# Reading the interface of a minibinder against a SnoaL-like protein

The target is a SnoaL-like domain-containing protein, possibly one domain of it: MTGFRQAVEARDVAAIEATLAPDVVFRSPVAFRPYPGKAITAAILRGVLRVFEDFRYVREIGGDRDHALVFQARIGEVEVEGCDFLRLDEDGLVSELTVMVRPLSAAHALSEAMAAQFPQIQREATEA

The starting binder has 87 residues: SDEEKVQKILDQLKEIPNPTNISLYISFIEYSLSKILEKVGDKELLKKFKEVMRRIQEEDISDEEIEELKKEMISILEKLLEKLKKQ

Folding the sequences together gives this model.
């Protein structure tokens, strides 16, 4: 079990941030462009923790450096299923985080909820 | 209301200086804005919005292009807000 999974399940934001490489690259389920940087990635993860209800990891598939963490959650009445794809660097820190979600209505609900969170996400990313 | 949503988006977008954050925010608001633009029925404004969205999702888009698209989106939002106030 990855340190990232343990930190997320504990809802320990400081521990989650500690698992990220300084040069981590985040890939969103709703924007194609990659977003480099630990500060913005951690702020996004904080925002997601505020948005998702009943979040749980239900399946993990792992290899040496790559891990897929399948999750289930809810936004209001909208059921969300997705996957956190992690790539670990040589120090065991997350250097790539790609998130995918299903179905299409879940992606829409997530994008709207994250847009509402964006003022706080931006403040947290710049104040870290 | 749609007017309040558009006003909030306009105010927030004006306060985002970082190109990475600009592109991320625009992507997050795409769906809600597209719904409002479709209801308003201004085909030219909708076409301009879709072109901004197409360009901002390009993998190799430059920071300069993102800043240009921010200005274009602000113009779209201002025109949309004007139309919503006249209802």
């Amino acid at each position: 079990m990855t340190g990232f999974r343990q930190a997320v399940e504990a809802r320990d934001v400081a521990a989650i941030e500690a698992t990220l490489a300084p040069d981590v690259v985040f890939r969103s389920p709703v924007a194609f462009r990659p977003y480099p940087g630990k500060a913005i990635t951690a702020a996004i993860l904080r925002g997601v923790l505020r948005v998702f209800e009943d979040f749980r990891y239900v399946r993990e598939i792992g290899g040496d450096r790559d891990h897929a963490l399948v999750f289930q959650a809810r936004i209001g009445e909208v059921e969300v299923e997705g996957c956190d794809f992690l790539r670990l660097d040589e120090d065991g820190l997350v250097s790539e985080l790609t998130v995918m979600v299903r179905p299409l209505s879940a992606a829409h609900a997530l994008s709207e909820a994250m847009a509402a969170q964006f003022p706080q996400i931006q403040r947290e990313a710049t104040e870290a | 209301s749609d007017e309040e949503k558009v006003q909030k988006i306009l105010d927030q977008l004006k306060e985002i200086p970082n190109p990475t954050n600009i592109s991320l925010y625009i992507s997050f608001i795409e769906y809600s804005l597209s719904k409002i633009l479709e209801k308003v029925g201004d085909k030219e404004l909708l076409k301009k919005f879709k072109e901004v969205m197409r360009r901002i999702q390009e993998e190799d888009i430059s920071d300069e292009e993102i800043e240009e698209l921010k200005k274009e989106m602000i113009s779209i939002l201002e025109k949309l807000l004007e139309k919503l106030k006249k209802q």

The site combines target helices with a loop around V30 to Y35. The binder's helix 2 lies across both, placing F28 among target V30, I44, M114, A115 and F118. Binder N21, L24 and Y25 also meet target F118, while binder Q57, E59 and D63 reach the loop.

All structures and outcomes here come from computation, and none from experiment. Each candidate is made from the best design so far, the parent, and compared with it.

## 1. S27L

What happens when serine in helix 2 becomes leucine? Predicted binding is weaker. Leucine still rests against target A31, but binder Q57, E59 and D63 lose their hold on target F32 and R33. The extra bulk may displace that loop.

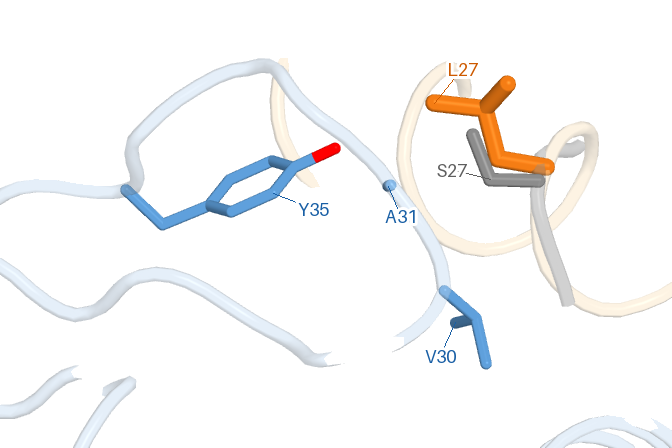
S27L is shown with target V30, A31 and Y35, the old side chain in gray, the new in orange and the target in blue. The close-ups each come from a single predicted structure, whose polar contacts are dashed; a bond that most other predictions lack is treated as absent in the text.

## 2. I29A

Does trimming this helix 2 isoleucine matter? Predicted binding is essentially unchanged, and the parent stays. Both side chains only graze target A115. Elsewhere, a salt bridge to target E112 appears and one to R33 disappears, perhaps an even trade.

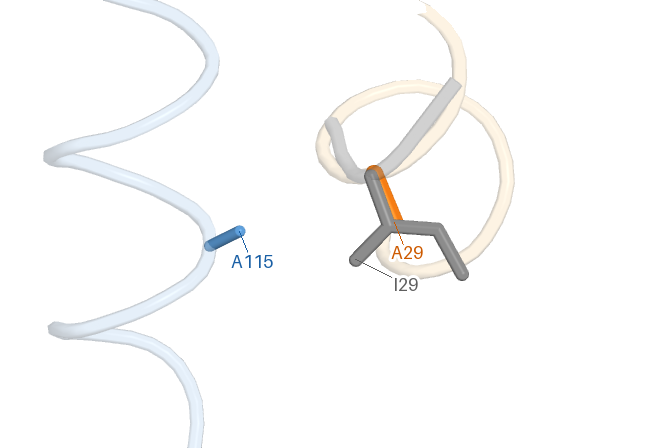
I29A is shown beside target A115.

## 3. E15N + F28I

How does asparagine in helix 1 fare alongside isoleucine in helix 2? The pair weakens predicted binding. Binder N15 gains a backbone hydrogen bond to target Q122, but I28 keeps only target A115 and F118, losing V30, I44 and M114. An underfilled hydrophobic patch is a likely cause, though neither change is tested alone.

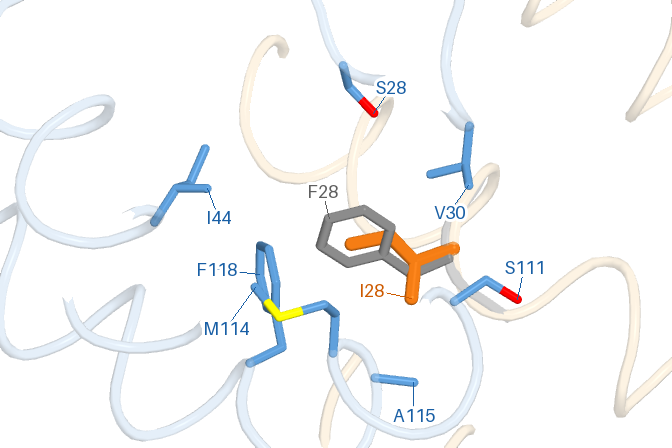
F28I appears among target V30, I44, M114, A115 and F118.

## 4. F28Q

And glutamine at that same helix 2 position? Modelled binding is weaker, and the binder cannot be placed reliably. A polar amide is presumably a poor substitute for a ring surrounded by nonpolar target side chains.

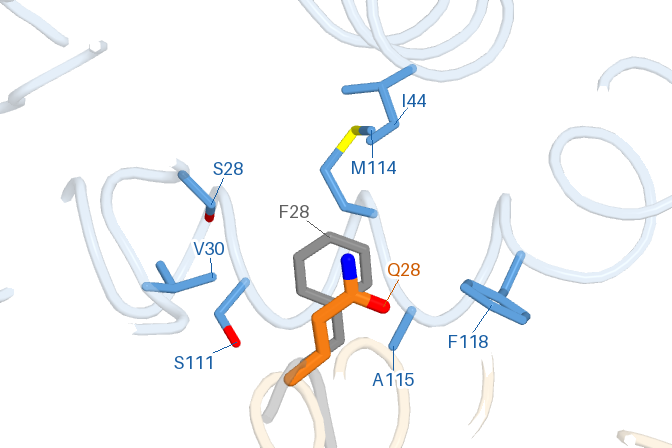
F28Q is drawn with target V30, I44, M114, A115 and F118.

## 5. Y25W + Y31N

Suppose one helix 2 tyrosine grows and another shrinks: what follows? Predicted binding is far weaker. In the parent, binder Y25 meets target F118 and binder Y31 meets target H108. The candidate has no dependable bound structure, and either change could be responsible.

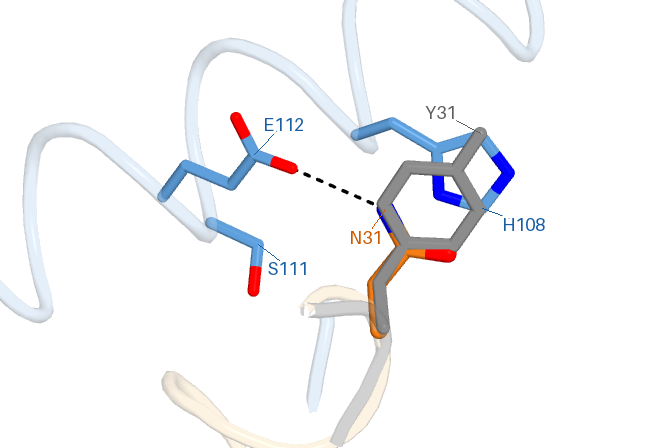
Y31N is shown near target H108, S111 and E112.

## 6. Q57R + E59K

What do positive charges in helix 3 and the following loop do? They make predicted binding weaker. Binder Q57's hydrogen bond to the backbone of target F32 is lost, as is binder E59's contact with that residue. Nearby target R33 may also make positive charge unwelcome.

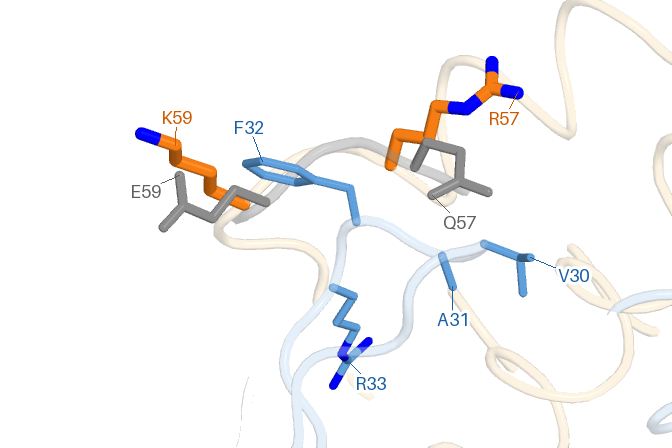
Q57R + E59K appears with target V30, A31, F32 and R33.

## 7. N21F + I61V

What about phenylalanine early in helix 2, with valine in the loop before helix 4? Predicted binding is stronger, and this becomes the parent. Where binder N21 met only target F118, F21 also reaches I40, Q122, A125 and T126. Binder V61 settles against target R33, which gains a hydrogen bond from binder S23 but loses its salt bridge. The surface buried by the new ring plausibly explains the gain, although the changes are not separated.

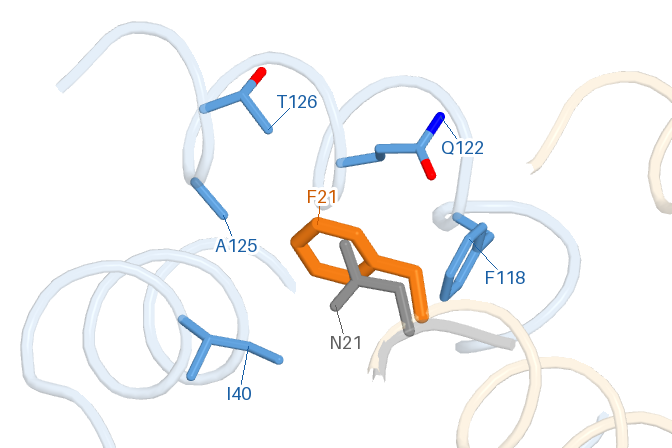
N21F is drawn among target I40, F118, Q122, A125 and T126.

## 8. F28W + Q57N

How does a larger ring in helix 2 combine with a shorter amide in helix 3? The result is stronger predicted binding, and both changes carry forward. Binder W28 keeps target M114, A115 and F118, gives up V30, and adds S111 and I121. Binder N57 loses the hydrogen bond to target F32, while D63 regains its salt bridge to target R33. Tryptophan may cover the helical surface more fully, but the result belongs to the pair.

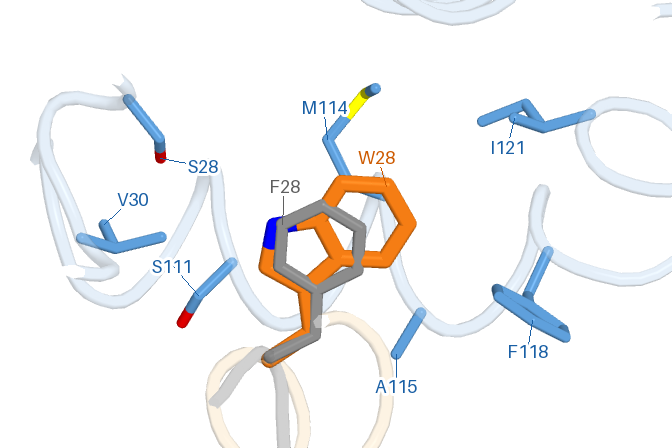
F28W is shown with target V30, S111, M114, A115, F118 and I121.

## 9. V6A

What comes of shortening a valine in helix 1? Predicted binding becomes far weaker, with no trustworthy placement of the binder. Binder V6 has no lasting target contact, so the interface does not explain this. It may support the binder's own fold.

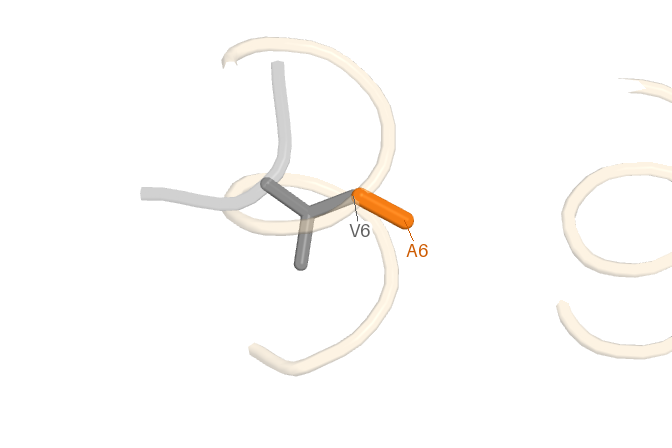
V6A is shown with no target residue close enough to draw.

## 10. Q12I

Further along helix 1, how does isoleucine compare with glutamine? It gives much weaker predicted binding. Binder Q12 lies against target F118 in the parent, whereas the candidate's bound arrangement is uncertain. A stiff, branched side chain may fit poorly where a flexible polar one sat.

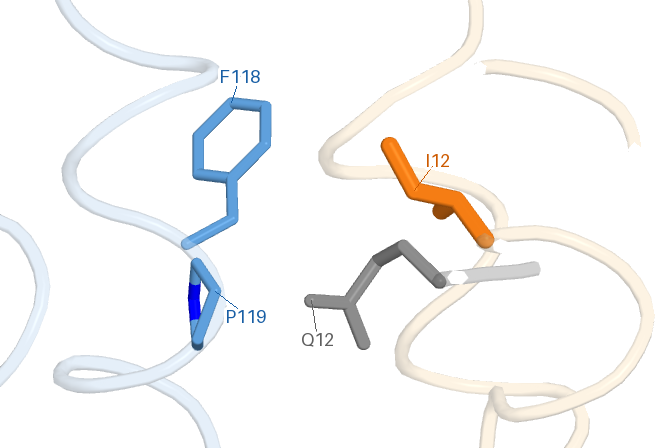
Q12I appears beside target F118 and P119.

## 11. P19T + S32I

What if helix 2 trades its proline for threonine and a serine for isoleucine? Binding is predicted to weaken. Position 19 only brushes target R33 either way. Binder I32 now presses against target E112, and binder W28 loses target S111. Nonpolar bulk beside a carboxylate may be unfavorable, or the proline may help shape the start of the helix.

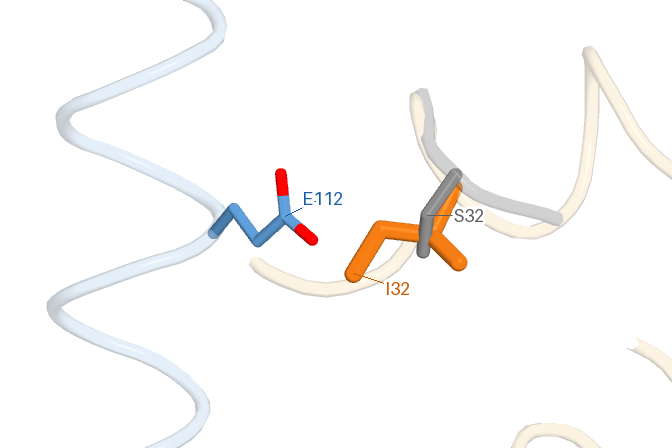
S32I is drawn next to target E112.

## 12. F21N + L24F

Does it matter which turn of helix 2 carries the phenylalanine? In this candidate, predicted binding is far weaker. Binder N21 keeps target F118 and hydrogen-bonds to Q122, but gives up I40, A125 and T126. Binder F24 adds target F26 and F118 to the leucine's contacts, while binder W28 loses target S111. The new ring apparently cannot make up for the old one, and may itself crowd the interface.

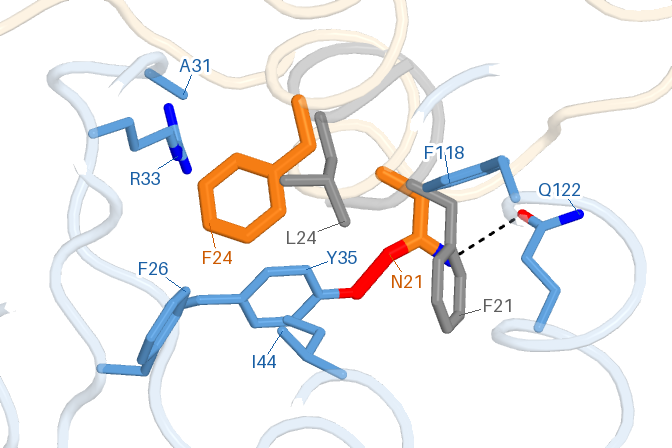
F21N + L24F is shown with target F26, Y35, I44, F118 and Q122.

## 13. Y25F

What is the effect of removing this helix 2 hydroxyl? Weaker predicted binding follows. The ring still meets target F118, but binder Q12 no longer does. The hydroxyl may help position neighboring side chains, since it shows no hydrogen bond to the target.

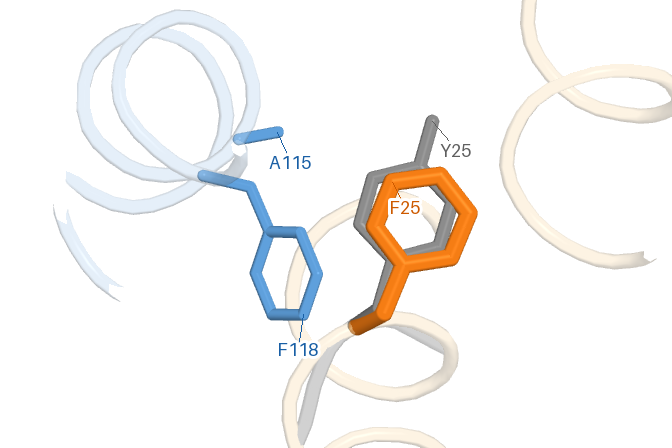
Y25F appears with target A115 and F118.

## 14. T20I

And replacing threonine with isoleucine near the start of helix 2? Predicted binding holds about level, so the parent is kept. Either residue leans on target Y35, suggesting that this contact does not depend on the threonine hydroxyl.

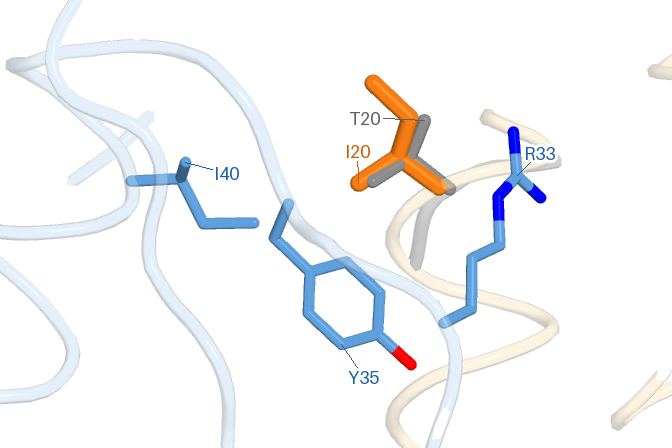
T20I is drawn with target R33, Y35 and I40.

## 15. Q12F + P19Q

How does a ring in helix 1 fare with glutamine opening helix 2? Computed binding is much weaker, and no reliable complex emerges. The parent's Q12 touches target F118, while its P19 only skims target R33. Both positions have figured in earlier losses, so either could contribute.

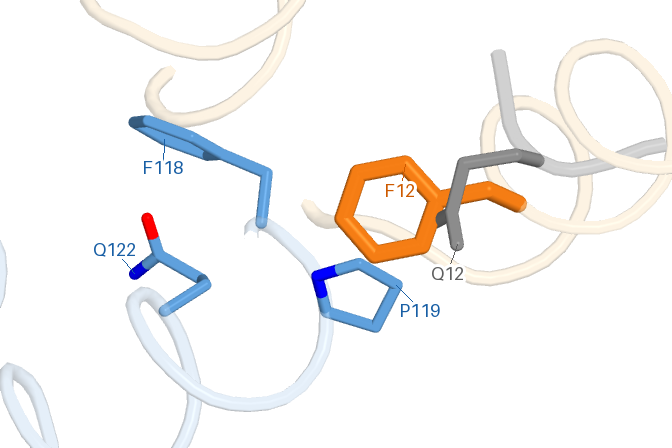
Q12F is shown near target F118, P119 and Q122.

## 16. Q12Y + I29F

What do new aromatics in both helix 1 and helix 2 bring? They bring far weaker predicted binding. Binder position 12 shifts from target F118 to P119, binder F29 makes fuller contact with target A115, and binder K5 forms a salt bridge with target E112. These contacts do not explain so large a loss.

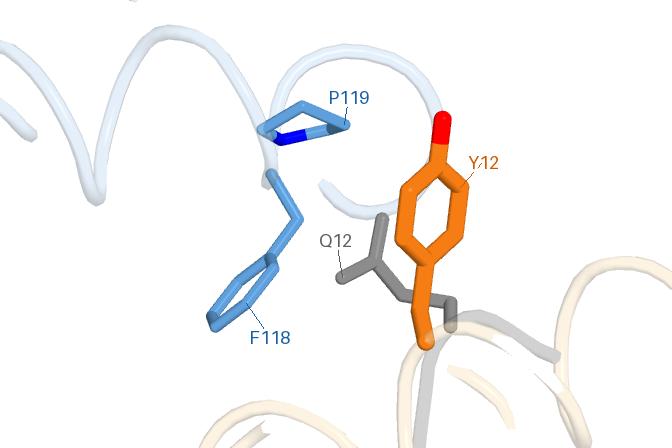
Q12Y appears alongside target F118 and P119.

## 17. I16T

What happens with threonine in the loop between helices 1 and 2? Predicted binding strengthens, and the candidate becomes the parent. Both residues touch target F118, so the contacts offer no explanation. A smaller, more polar residue may simply suit this loop.

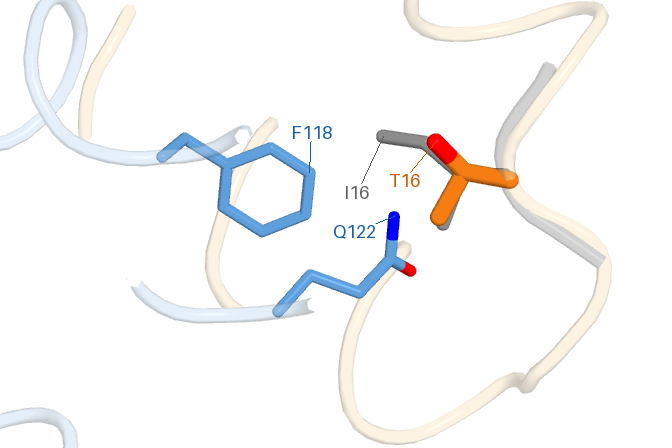
I16T is drawn with target F118 and Q122.

## 18. Y25M + I66R

How about methionine in helix 2 and arginine in helix 4? Together they leave predicted binding far weaker. Binder M25 still reaches target F118, but R66 puts a positive charge near target R33, which isoleucine only grazed. Binder S23 also loses its hydrogen bond to target Y35. Repulsion and the missing ring may both contribute.

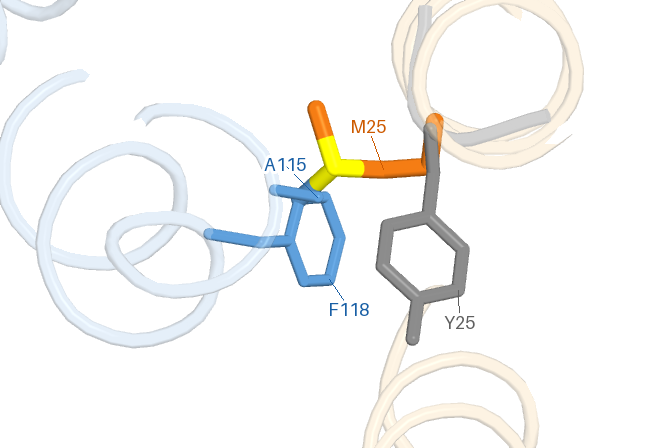
Y25M is shown beside target A115 and F118.

## 19. Y25K

What does lysine do at that helix 2 position, on its own? Binding is predicted to be much weaker. Lysine keeps contact with target F118, but binder Q12 loses it, and binder L24 loses its backbone hydrogen bond to target Y35. A flexible, charged chain probably cannot support its neighbors as tyrosine does.

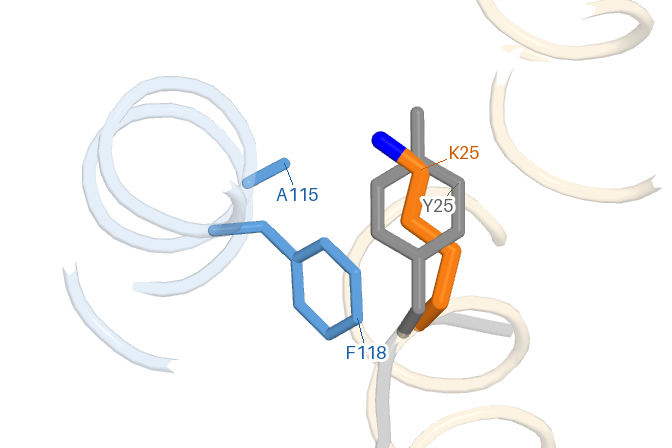
Y25K appears with target A115 and F118.

## What the target asks of a binder

The best design overall is candidate 17, carrying I16T + N21F + F28W + Q57N + I61V: SDEEKVQKILDQLKETPNPTFISLYISWIEYSLSKILEKVGDKELLKKFKEVMRRINEEDVSDEEIEELKKEMISILEKLLEKLKKQ

Its predicted binding is far stronger than that of the starting design, and its interface is modelled with confidence.

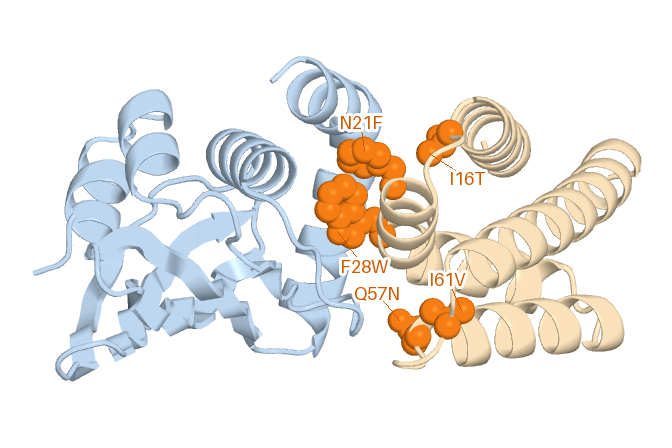
The final complex has the target in pale blue, the binder in pale orange and the side chains that differ from the start as orange spheres.

The predictions favor an aromatic face on helix 2, gathered around target F118. Binder F21 extends toward target I40, A125 and T126, and binder W28 covers target S111, M114, A115 and I121, although each arrived with a second change. At binder position 25, tyrosine is preferred even over phenylalanine. Beside these rings, the favored binder residues are polar: glutamine at 12 and threonine at 16.

Along the target loop, the predictions favor a small residue at binder position 27, facing target A31. Binder S23 and L24 hold target Y35, helped by position 20, where threonine and isoleucine serve about equally. At the edges of the site, binder Y31 and E59 meet target H108 and F32, and binder K35 and D63 pair with the opposite charges of target E112 and R33.

The predictions argue against smaller or nonaromatic residues at binder positions 21, 25 and 28, bulky hydrophobic ones at 12 or 27, and positive charge near target R33. They also favor keeping binder V6, which matters despite lying away from the interface.